# A nanobody against a Pseudomonas integral membrane protein

Our target is an integral membrane protein from Pseudomonas, possibly just one domain of it.

Target sequence: MPLSVVAPAGAQTLLCSVEIQADAPWCPTAVMLTAGQRYFFRASGHWRDWNELHDVNGAAVPKLAPFKRLIRCKAADAEWFTLIGAIDKDRQSYFAIGDGSRWPAGWVAPASGQLRCFANDVRLLYCNNHGAITLQVWS

Starting nanobody, numbered sequentially along the chain: QVQLVESGGGLVQPGGSLRLSCAASRSTFSNLLFGWYRQAPGKERESVASHSNDDRTYYADSVKGRFTISRDNAKNTVYLQMNSLKPEDTAVYYCTTFDVRRAEVSWGQGTQVTVSS

This is the structural model for those sequences.
Amino acid sequence: MPLSVVAPAGAQTLLCSVEIQADAPWCPTAVMLTAGQRYFFRASGHWRDWNELHDVNGAAVPKLAPFKRLIRCKAADAEWFTLIGAIDKDRQSYFAIGDGSRWPAGWVAPASGQLRCFANDVRLLYCNNHGAITLQVWS
Amino acid sequence: QVQLVESGGGLVQPGGSLRLSCAASRSTFSNLLFGWYRQAPGKERESVASHSNDDRTYYADSVKGRFTISRDNAKNTVYLQMNSLKPEDTAVYYCTTFDVRRAEVSWGQGTQVTVSS
């Protein structure tokens, strides 16, 4: 039994397993969120800007620090290349997913809509991103 | 490598205005992000303003409403218009840009702005 397919504690049903492309400003998923419902996330892999690999939790990037203020998701727990979730394309709905471990009791959807994801980056820098990571969404 | 040269600094009275220019040594068509930073004596360098080529901007709270970042692609030049200057704006001002094709950040050598009565 691969550990990567074990449901998170409190979850029962795998809703989707999807690749999130680093070069796409919006990656749709098949998950339609219901307001008030609890979801669990598990994500893994590496993606890259030019030649540097980042895991799904992201990291500070010192050479890009002068431009950090232009990053799409400005949440305190989001860094460059953190996996970010959104409801539809609502900029007010952004939340950091990372590898999913920051939501150990699950994330409660504040609104209904399509779950979309992206690598946290500046809007104009997506064309130089490469690779994809795997996201599982459970309920 | 892009060399950046700032100009337009100088001595100005409180309430006055200056326009800083940052000229690039060659075409900046792949330099899609720009910024202005400043460093006062004894302080760390701080972000003043940033601009992306799709017209998204950032301004530090201390300068919002008084400073405007802009660019002129035909002249390979970025500007910082500084109005209603205060003594607290006294610093060396640096421009910076990011070349998306080379994944390179470039900095200018700085221009002094002194606001003093």

Every complex here is a computer model, so each binding outcome is a prediction rather than a measurement.

## Around the target's F67

We begin with F98->G, in the binder's CDR3, and computed binding goes down sharply. The original ring lies against the target's W50, L64, F67 and L125. With glycine, the model cannot place the binder with any confidence, so we have no new contacts to read. The likely reason is that this greasy patch needs a substantial side chain to cover it. We keep the starting design.

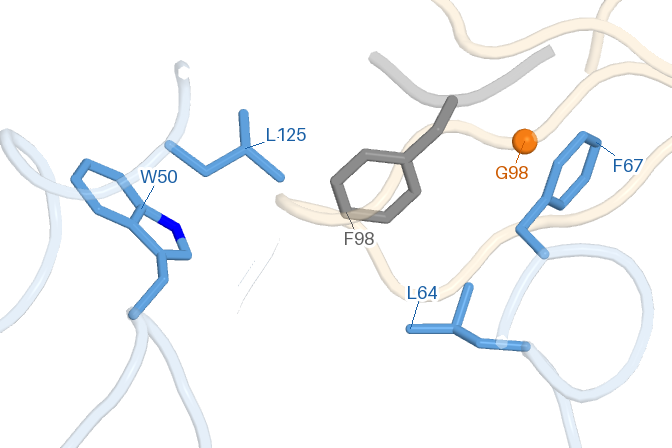
F98->G beside the target's W50, L64, F67 and L125, with the old side chain in gray, the new one in orange and target residues in blue. Here and below, any dashes link polar atoms that lie close in one sampled model; only those that persist from model to model count as bonds in the text.

Now take L33->E + T96->L + F98->L, one swap in CDR1 and two in CDR3. This candidate is predicted to bind far more weakly. All three original residues touch the target's F67, and L33 also meets its V122 and L125. Burying a charge there could be costly, as could shrinking the ring, but no reliable pose emerges and we cannot divide the blame.

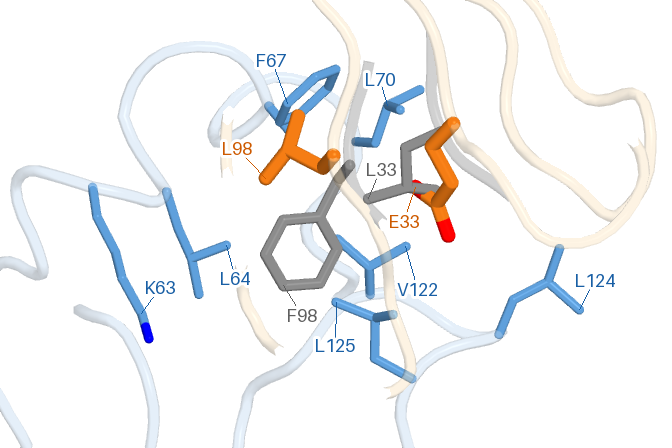
F98->L and L33->E near the target's L64, F67, V122 and L125, with the variant laid onto the earlier design's pose.

## CDR2 and the second half of CDR3

With R56->D + V105->L, predicted affinity is higher. In CDR2, the binder's R56 sits close to the target's R91 and R123, positive against positive. Aspartate replaces that with a salt bridge to R123. In CDR3, position 105 moves from the target's F67 to its P66. Meanwhile, the binder's L33 and V100 take over contact with target L124 from its L32 and D54. Relieving repulsion is an appealing explanation, although neither swap is tested alone. This becomes the running best, and both swaps carry forward.

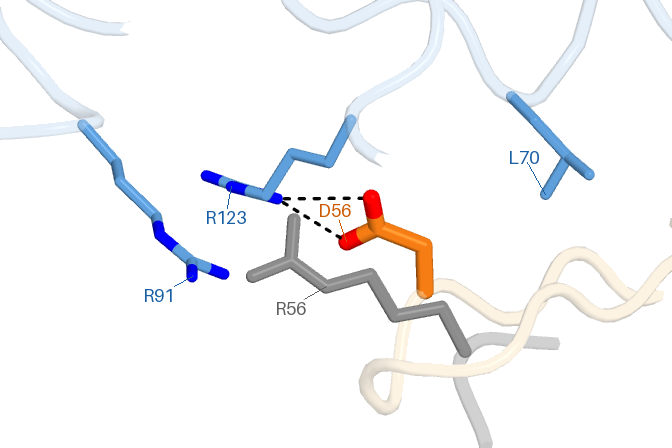
R56->D with the target's L70, R91 and R123.

The candidate L32->G + T57->V + L105->Y is predicted to destabilize the complex severely. Position 32 in CDR1 only grazes the target's L124, and position 57 in CDR2 only grazes its L70, before and after. At 105, tyrosine gives up packing on target P66 to lie against K63 and hydrogen bond to its backbone. Losing the proline contact may matter, or glycine may loosen CDR1. Either way, a new hydrogen bond does not rescue the combination.

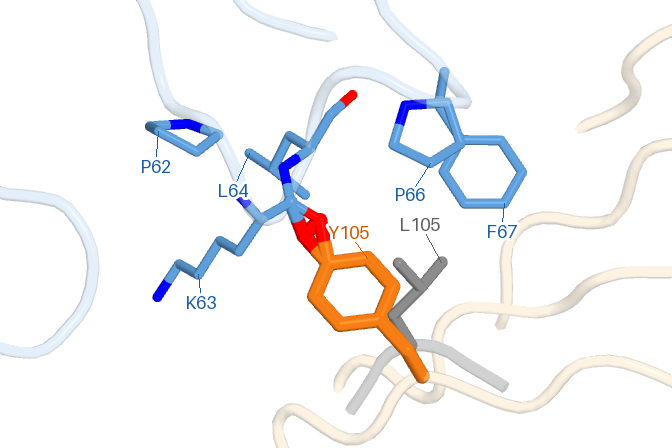
L105->Y beside the target's K63, P66 and F67.

What about A103->Y, in CDR3? Computed binding goes up. Alanine reaches only the target's W50. Tyrosine keeps that contact, extends to D49 and K63, and hydrogen bonds to D49, while the binder's L105 also gains contact with K63. A ring with a polar tip seems well suited to a spot where a tryptophan sits among charged residues. Because this is a single swap, we can give it the credit, and Y103 joins the running best.

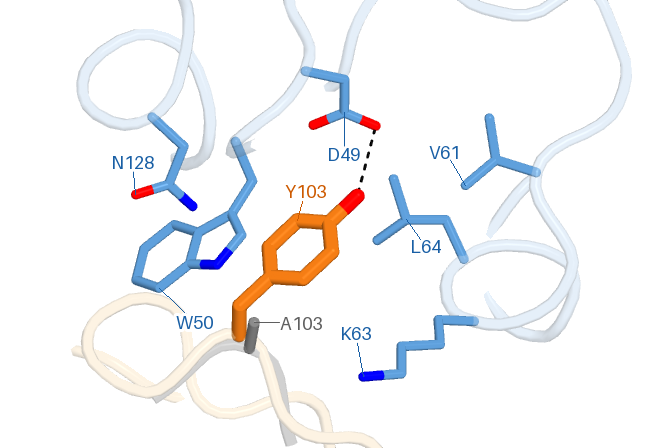
A103->Y with the target's D49, W50 and K63.

Nearby, L105->I is predicted to bind more weakly. Leucine rests on the target's K63 and P66, whereas isoleucine rests on P66 and F67. The binder's Y103 picks up a backbone hydrogen bond to K63, evidently without making up the difference. These side chains are isomers, so shape is the probable issue: isoleucine branches closer to the backbone and may fit this spot less well. Leucine stays.

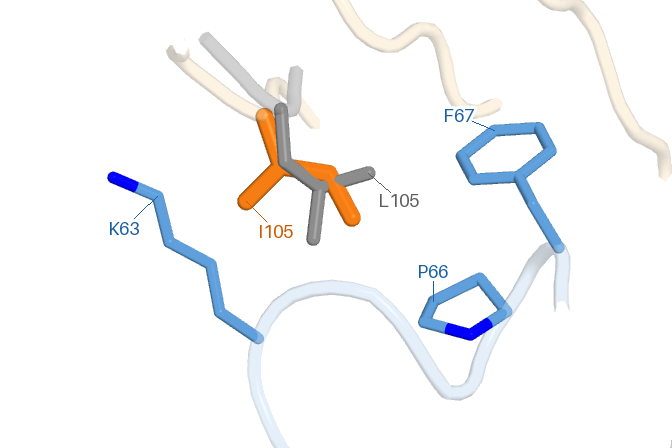
L105->I against the target's K63, P66 and F67.

Back in CDR2, S52->G leaves predicted affinity about the same. Serine hardly reaches the target's L70, and glycine only skims L70 and L124. The hydroxyl apparently contributes little, and the running best is unchanged.

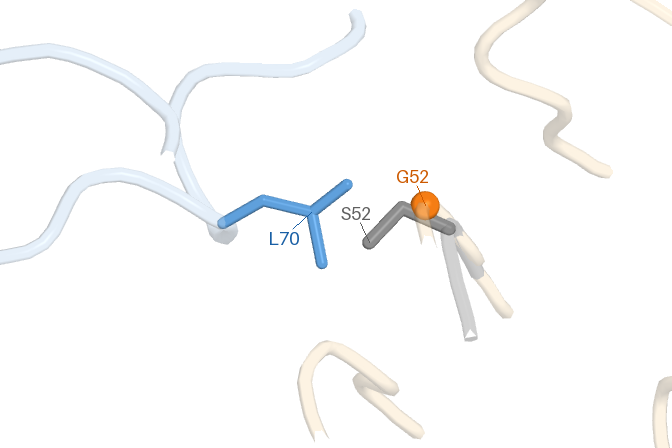
S52->G near the target's L70.

Next comes H51->I + D56->E + Y103->F, which is predicted to be very damaging. Position 51, in CDR2, stays at the fringe of the target's L70. Glutamate at 56 forms salt bridges with target R91 and R123, where aspartate makes only glancing contact in this comparison. Phenylalanine at 103 packs against target W50, E52 and K63, but has no hydroxyl to bond with D49. That lost bond is a plausible cost, though the other swaps could contribute. Notice that extra salt bridges do not guarantee a better prediction.

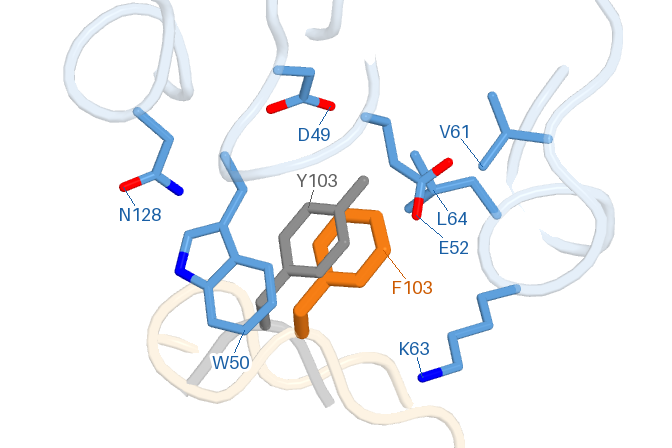
Y103->F among the target's D49, W50, E52 and K63.

## The target's L70, L124 and W50

For L33->M + Y103->L, predicted affinity is lower. Methionine in CDR1 keeps the target's F67, V122 and L125 but lets go of L124. Leucine at 103 retains only W50, losing D49 and K63, and the binder's L105 loses K63 too. Both swaps thin out the interface, so either could be responsible.

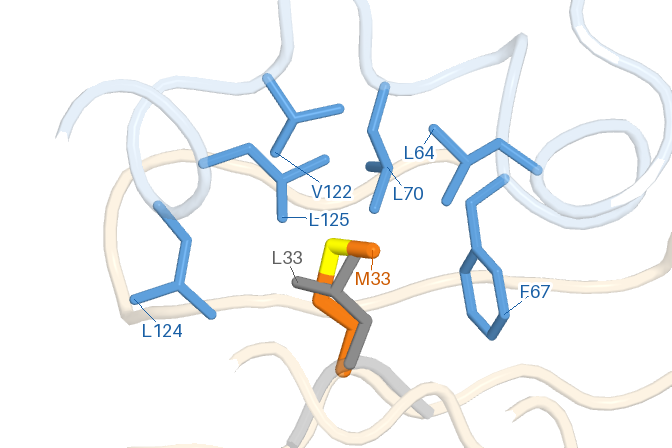
L33->M beside the target's F67, V122, L124 and L125.

The combination S50->Q + S52->V + Y103->L is predicted to destabilize the complex. CDR2 actually gains contacts. Where S50 simply rests on the target's L70, glutamine adds packing on F67 and R69 and hydrogen bonds to the backbone of P66 and R69. Valine at 52 settles against target L70 and V122. But the binder's Y58 loses its hydrogen bond to R69, its F98 trades L125 for W50, and L103 again lacks the bond to D49. The new contacts seem to come at the expense of established ones.

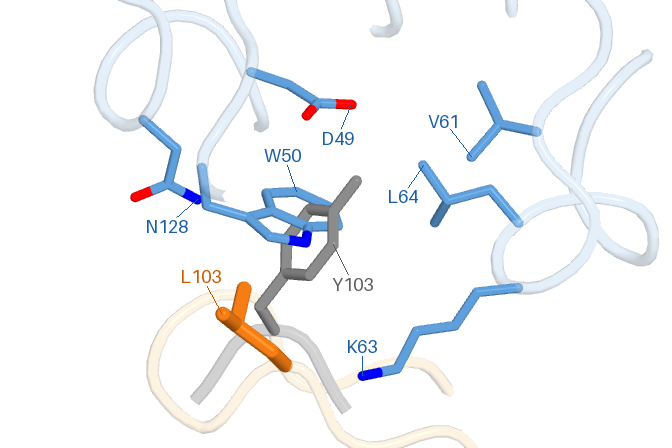
Y103->L with the target's D49, W50 and K63.

On its own, F29->L in CDR1 is predicted to be tolerated, with essentially no change. Neither side chain makes lasting contact with the target, which fits that result. The binder's F98 gains contact with target K63, to no evident benefit, and we keep the running best.

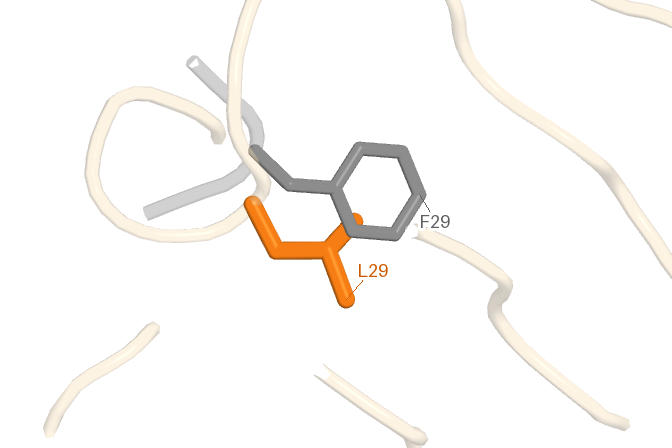
F29->L, with no target residue close enough to be drawn.

With L33->F + Y103->R, computed binding drops steeply. Phenylalanine at 33 gains the target's L70 and loses L124. Arginine at 103 makes a salt bridge with target D49 and still touches W50, but leaves K63. Elsewhere in CDR3, F98 loses target L125, and V100 loses both L124 and its backbone hydrogen bond to N128. Perhaps the bulkier ring displaces that loop, or arginine is uncomfortable near the lysine. This pair cannot tell us which.

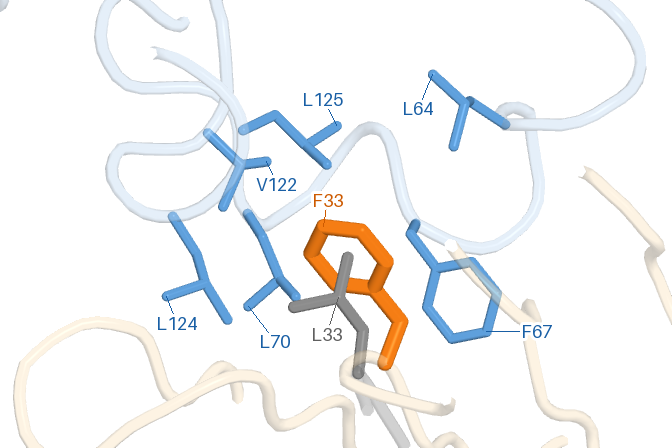
L33->F with the target's F67, L70, L124 and L125.

Now consider F29->L + F34->V + S52->G, which is predicted to be advantageous. Position 29 remains away from the target, position 34 in CDR1 only brushes its F67 with either side chain, and G52 again skims its L70 and L124. These contacts do not explain the gain. The swaps at 29 and 52 are each neutral alone, which points to V34 or to a joint effect, possibly on how the loops sit. All three enter the running best.

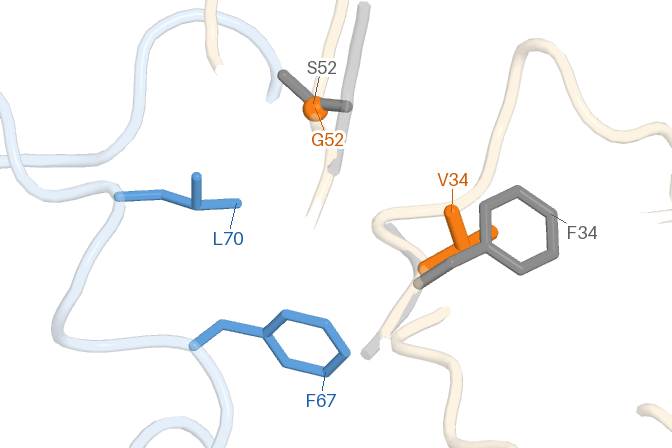
S52->G and F34->V near the target's F67 and L70.

## The base of CDR3 and the edge of CDR2

The single swap F98->N is predicted to bind much more weakly. Phenylalanine now spans the target's K63, L64, F67 and L125, and asparagine holds on to F67 alone. The rest of CDR3 rearranges: V100 loses target L124 and the bond to N128, Y103 shifts from target W50 toward V61 and L64, and R101 moves onto W50. Together with the glycine result, this suggests that a large hydrophobic side chain here both covers the patch and positions the loop.

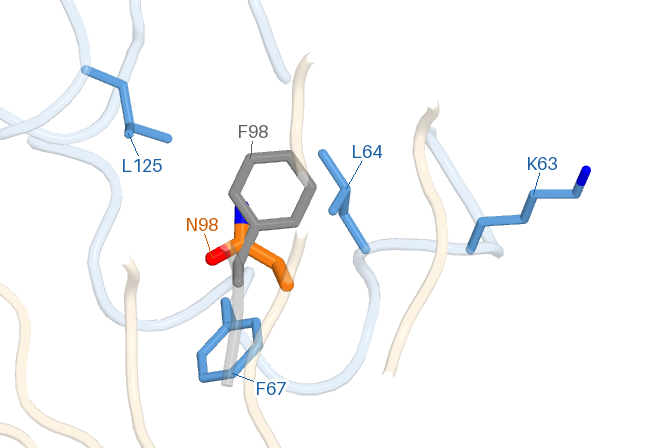
F98->N against the target's K63, L64, F67 and L125.

In CDR2, N53->M makes no appreciable difference to computed binding. Asparagine already lies against the target's L124, and methionine adds R123. The extra contact may be too exposed to be worth much, and N53 stays.

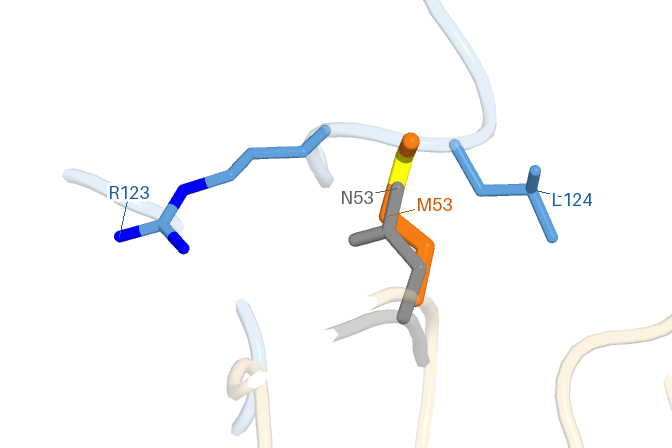
N53->M beside the target's R123 and L124.

When we try S50->V + D56->Y, predicted affinity falls. Valine adds the target's F67 to the existing L70 contact. Tyrosine lies against target L70 and K74, but gives up the salt bridge to R123. The binder's Y58 also loses its hydrogen bond to target R69, just as it does in the candidate with glutamine at 50. Added packing appears to be a poor exchange for these polar interactions, although the two swaps are not separated.

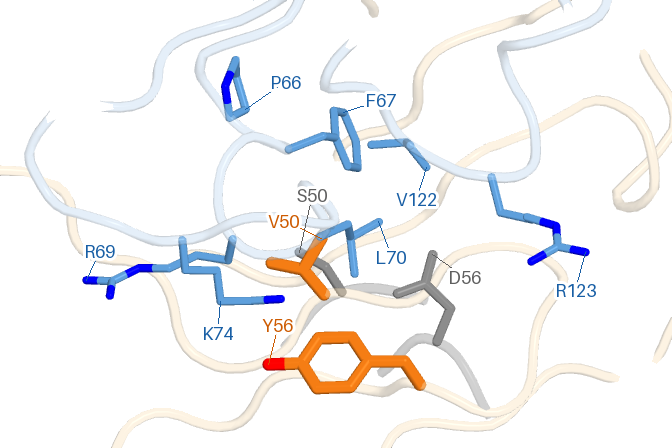
S50->V and D56->Y with the target's F67, R69, L70, K74 and R123.

At the base of CDR3, T97->P is predicted to be highly damaging. Threonine itself scarcely touches the target's F67, and proline has no consistent contact. The losses are elsewhere: the binder's T96 leaves F67 and its framework W107 leaves target P66, while its S50 gains a hydrogen bond to the P66 backbone. Proline restricts the backbone and lacks an amide hydrogen, so it probably distorts the strand that supports the loop.

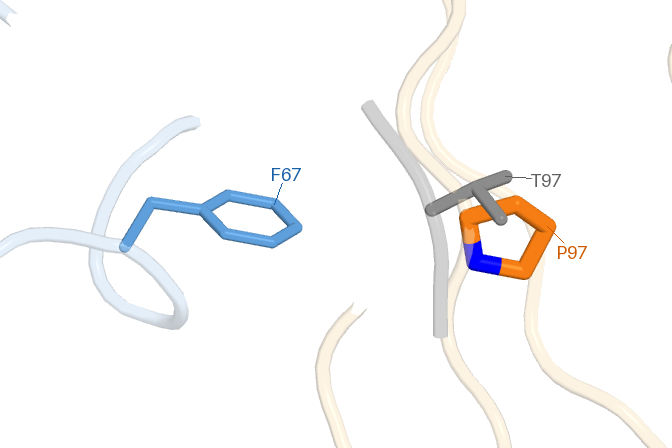
T97->P near the target's F67.

## What this target wants from a binder

The best design overall carries F29->L + F34->V + S52->G + R56->D + A103->Y + V105->L. It is predicted to bind far more tightly than the starting nanobody, and its interface is modeled with confidence.

Final sequence: QVQLVESGGGLVQPGGSLRLSCAASRSTLSNLLVGWYRQAPGKERESVASHGNDDDTYYADSVKGRFTISRDNAKNTVYLQMNSLKPEDTAVYYCTTFDVRRYELSWGQGTQVTVSS

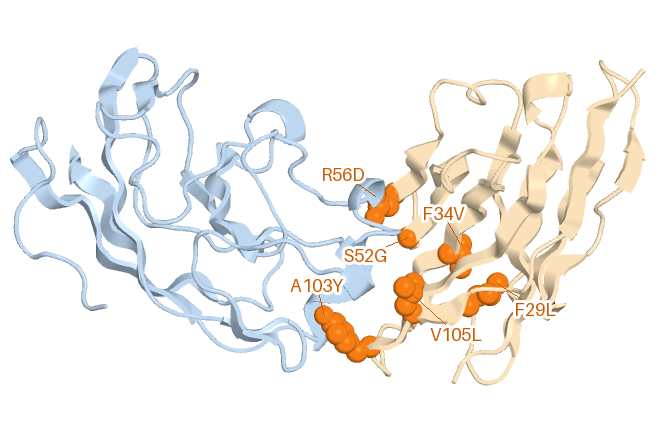
The whole final complex, with the target in pale blue, the binder in pale orange and the side chains that differ from the start as orange spheres.

The predictions favor hydrophobic cover for the target's L64, F67, V122, L124 and L125. On the binder, that means phenylalanine at 98, supported by L33, T96 and V100, whose backbone also bonds to target N128. Over the target's P66, they favor leucine rather than isoleucine at 105, alongside framework Y37 and W107.

Around that center, the predictions favor matched polar groups. Tyrosine at binder position 103 lies on target W50 and K63 while bonding to D49, and it is the only single swap predicted to help. The binder's D55 and D56 pair with target R123, and its Y58 bonds to R69. Small residues at binder positions 50 and 52 and valine at 34 belong to the preferred combination, though their individual benefit is not established.

They argue against a small or polar residue at binder position 98 and proline at 97. Less certainly, because those comparisons involve several swaps, they disfavor positive charge at 56 and replacing L33 or Y103. Above all, be wary of gaining a contact that displaces the ones already holding the modeled complex together.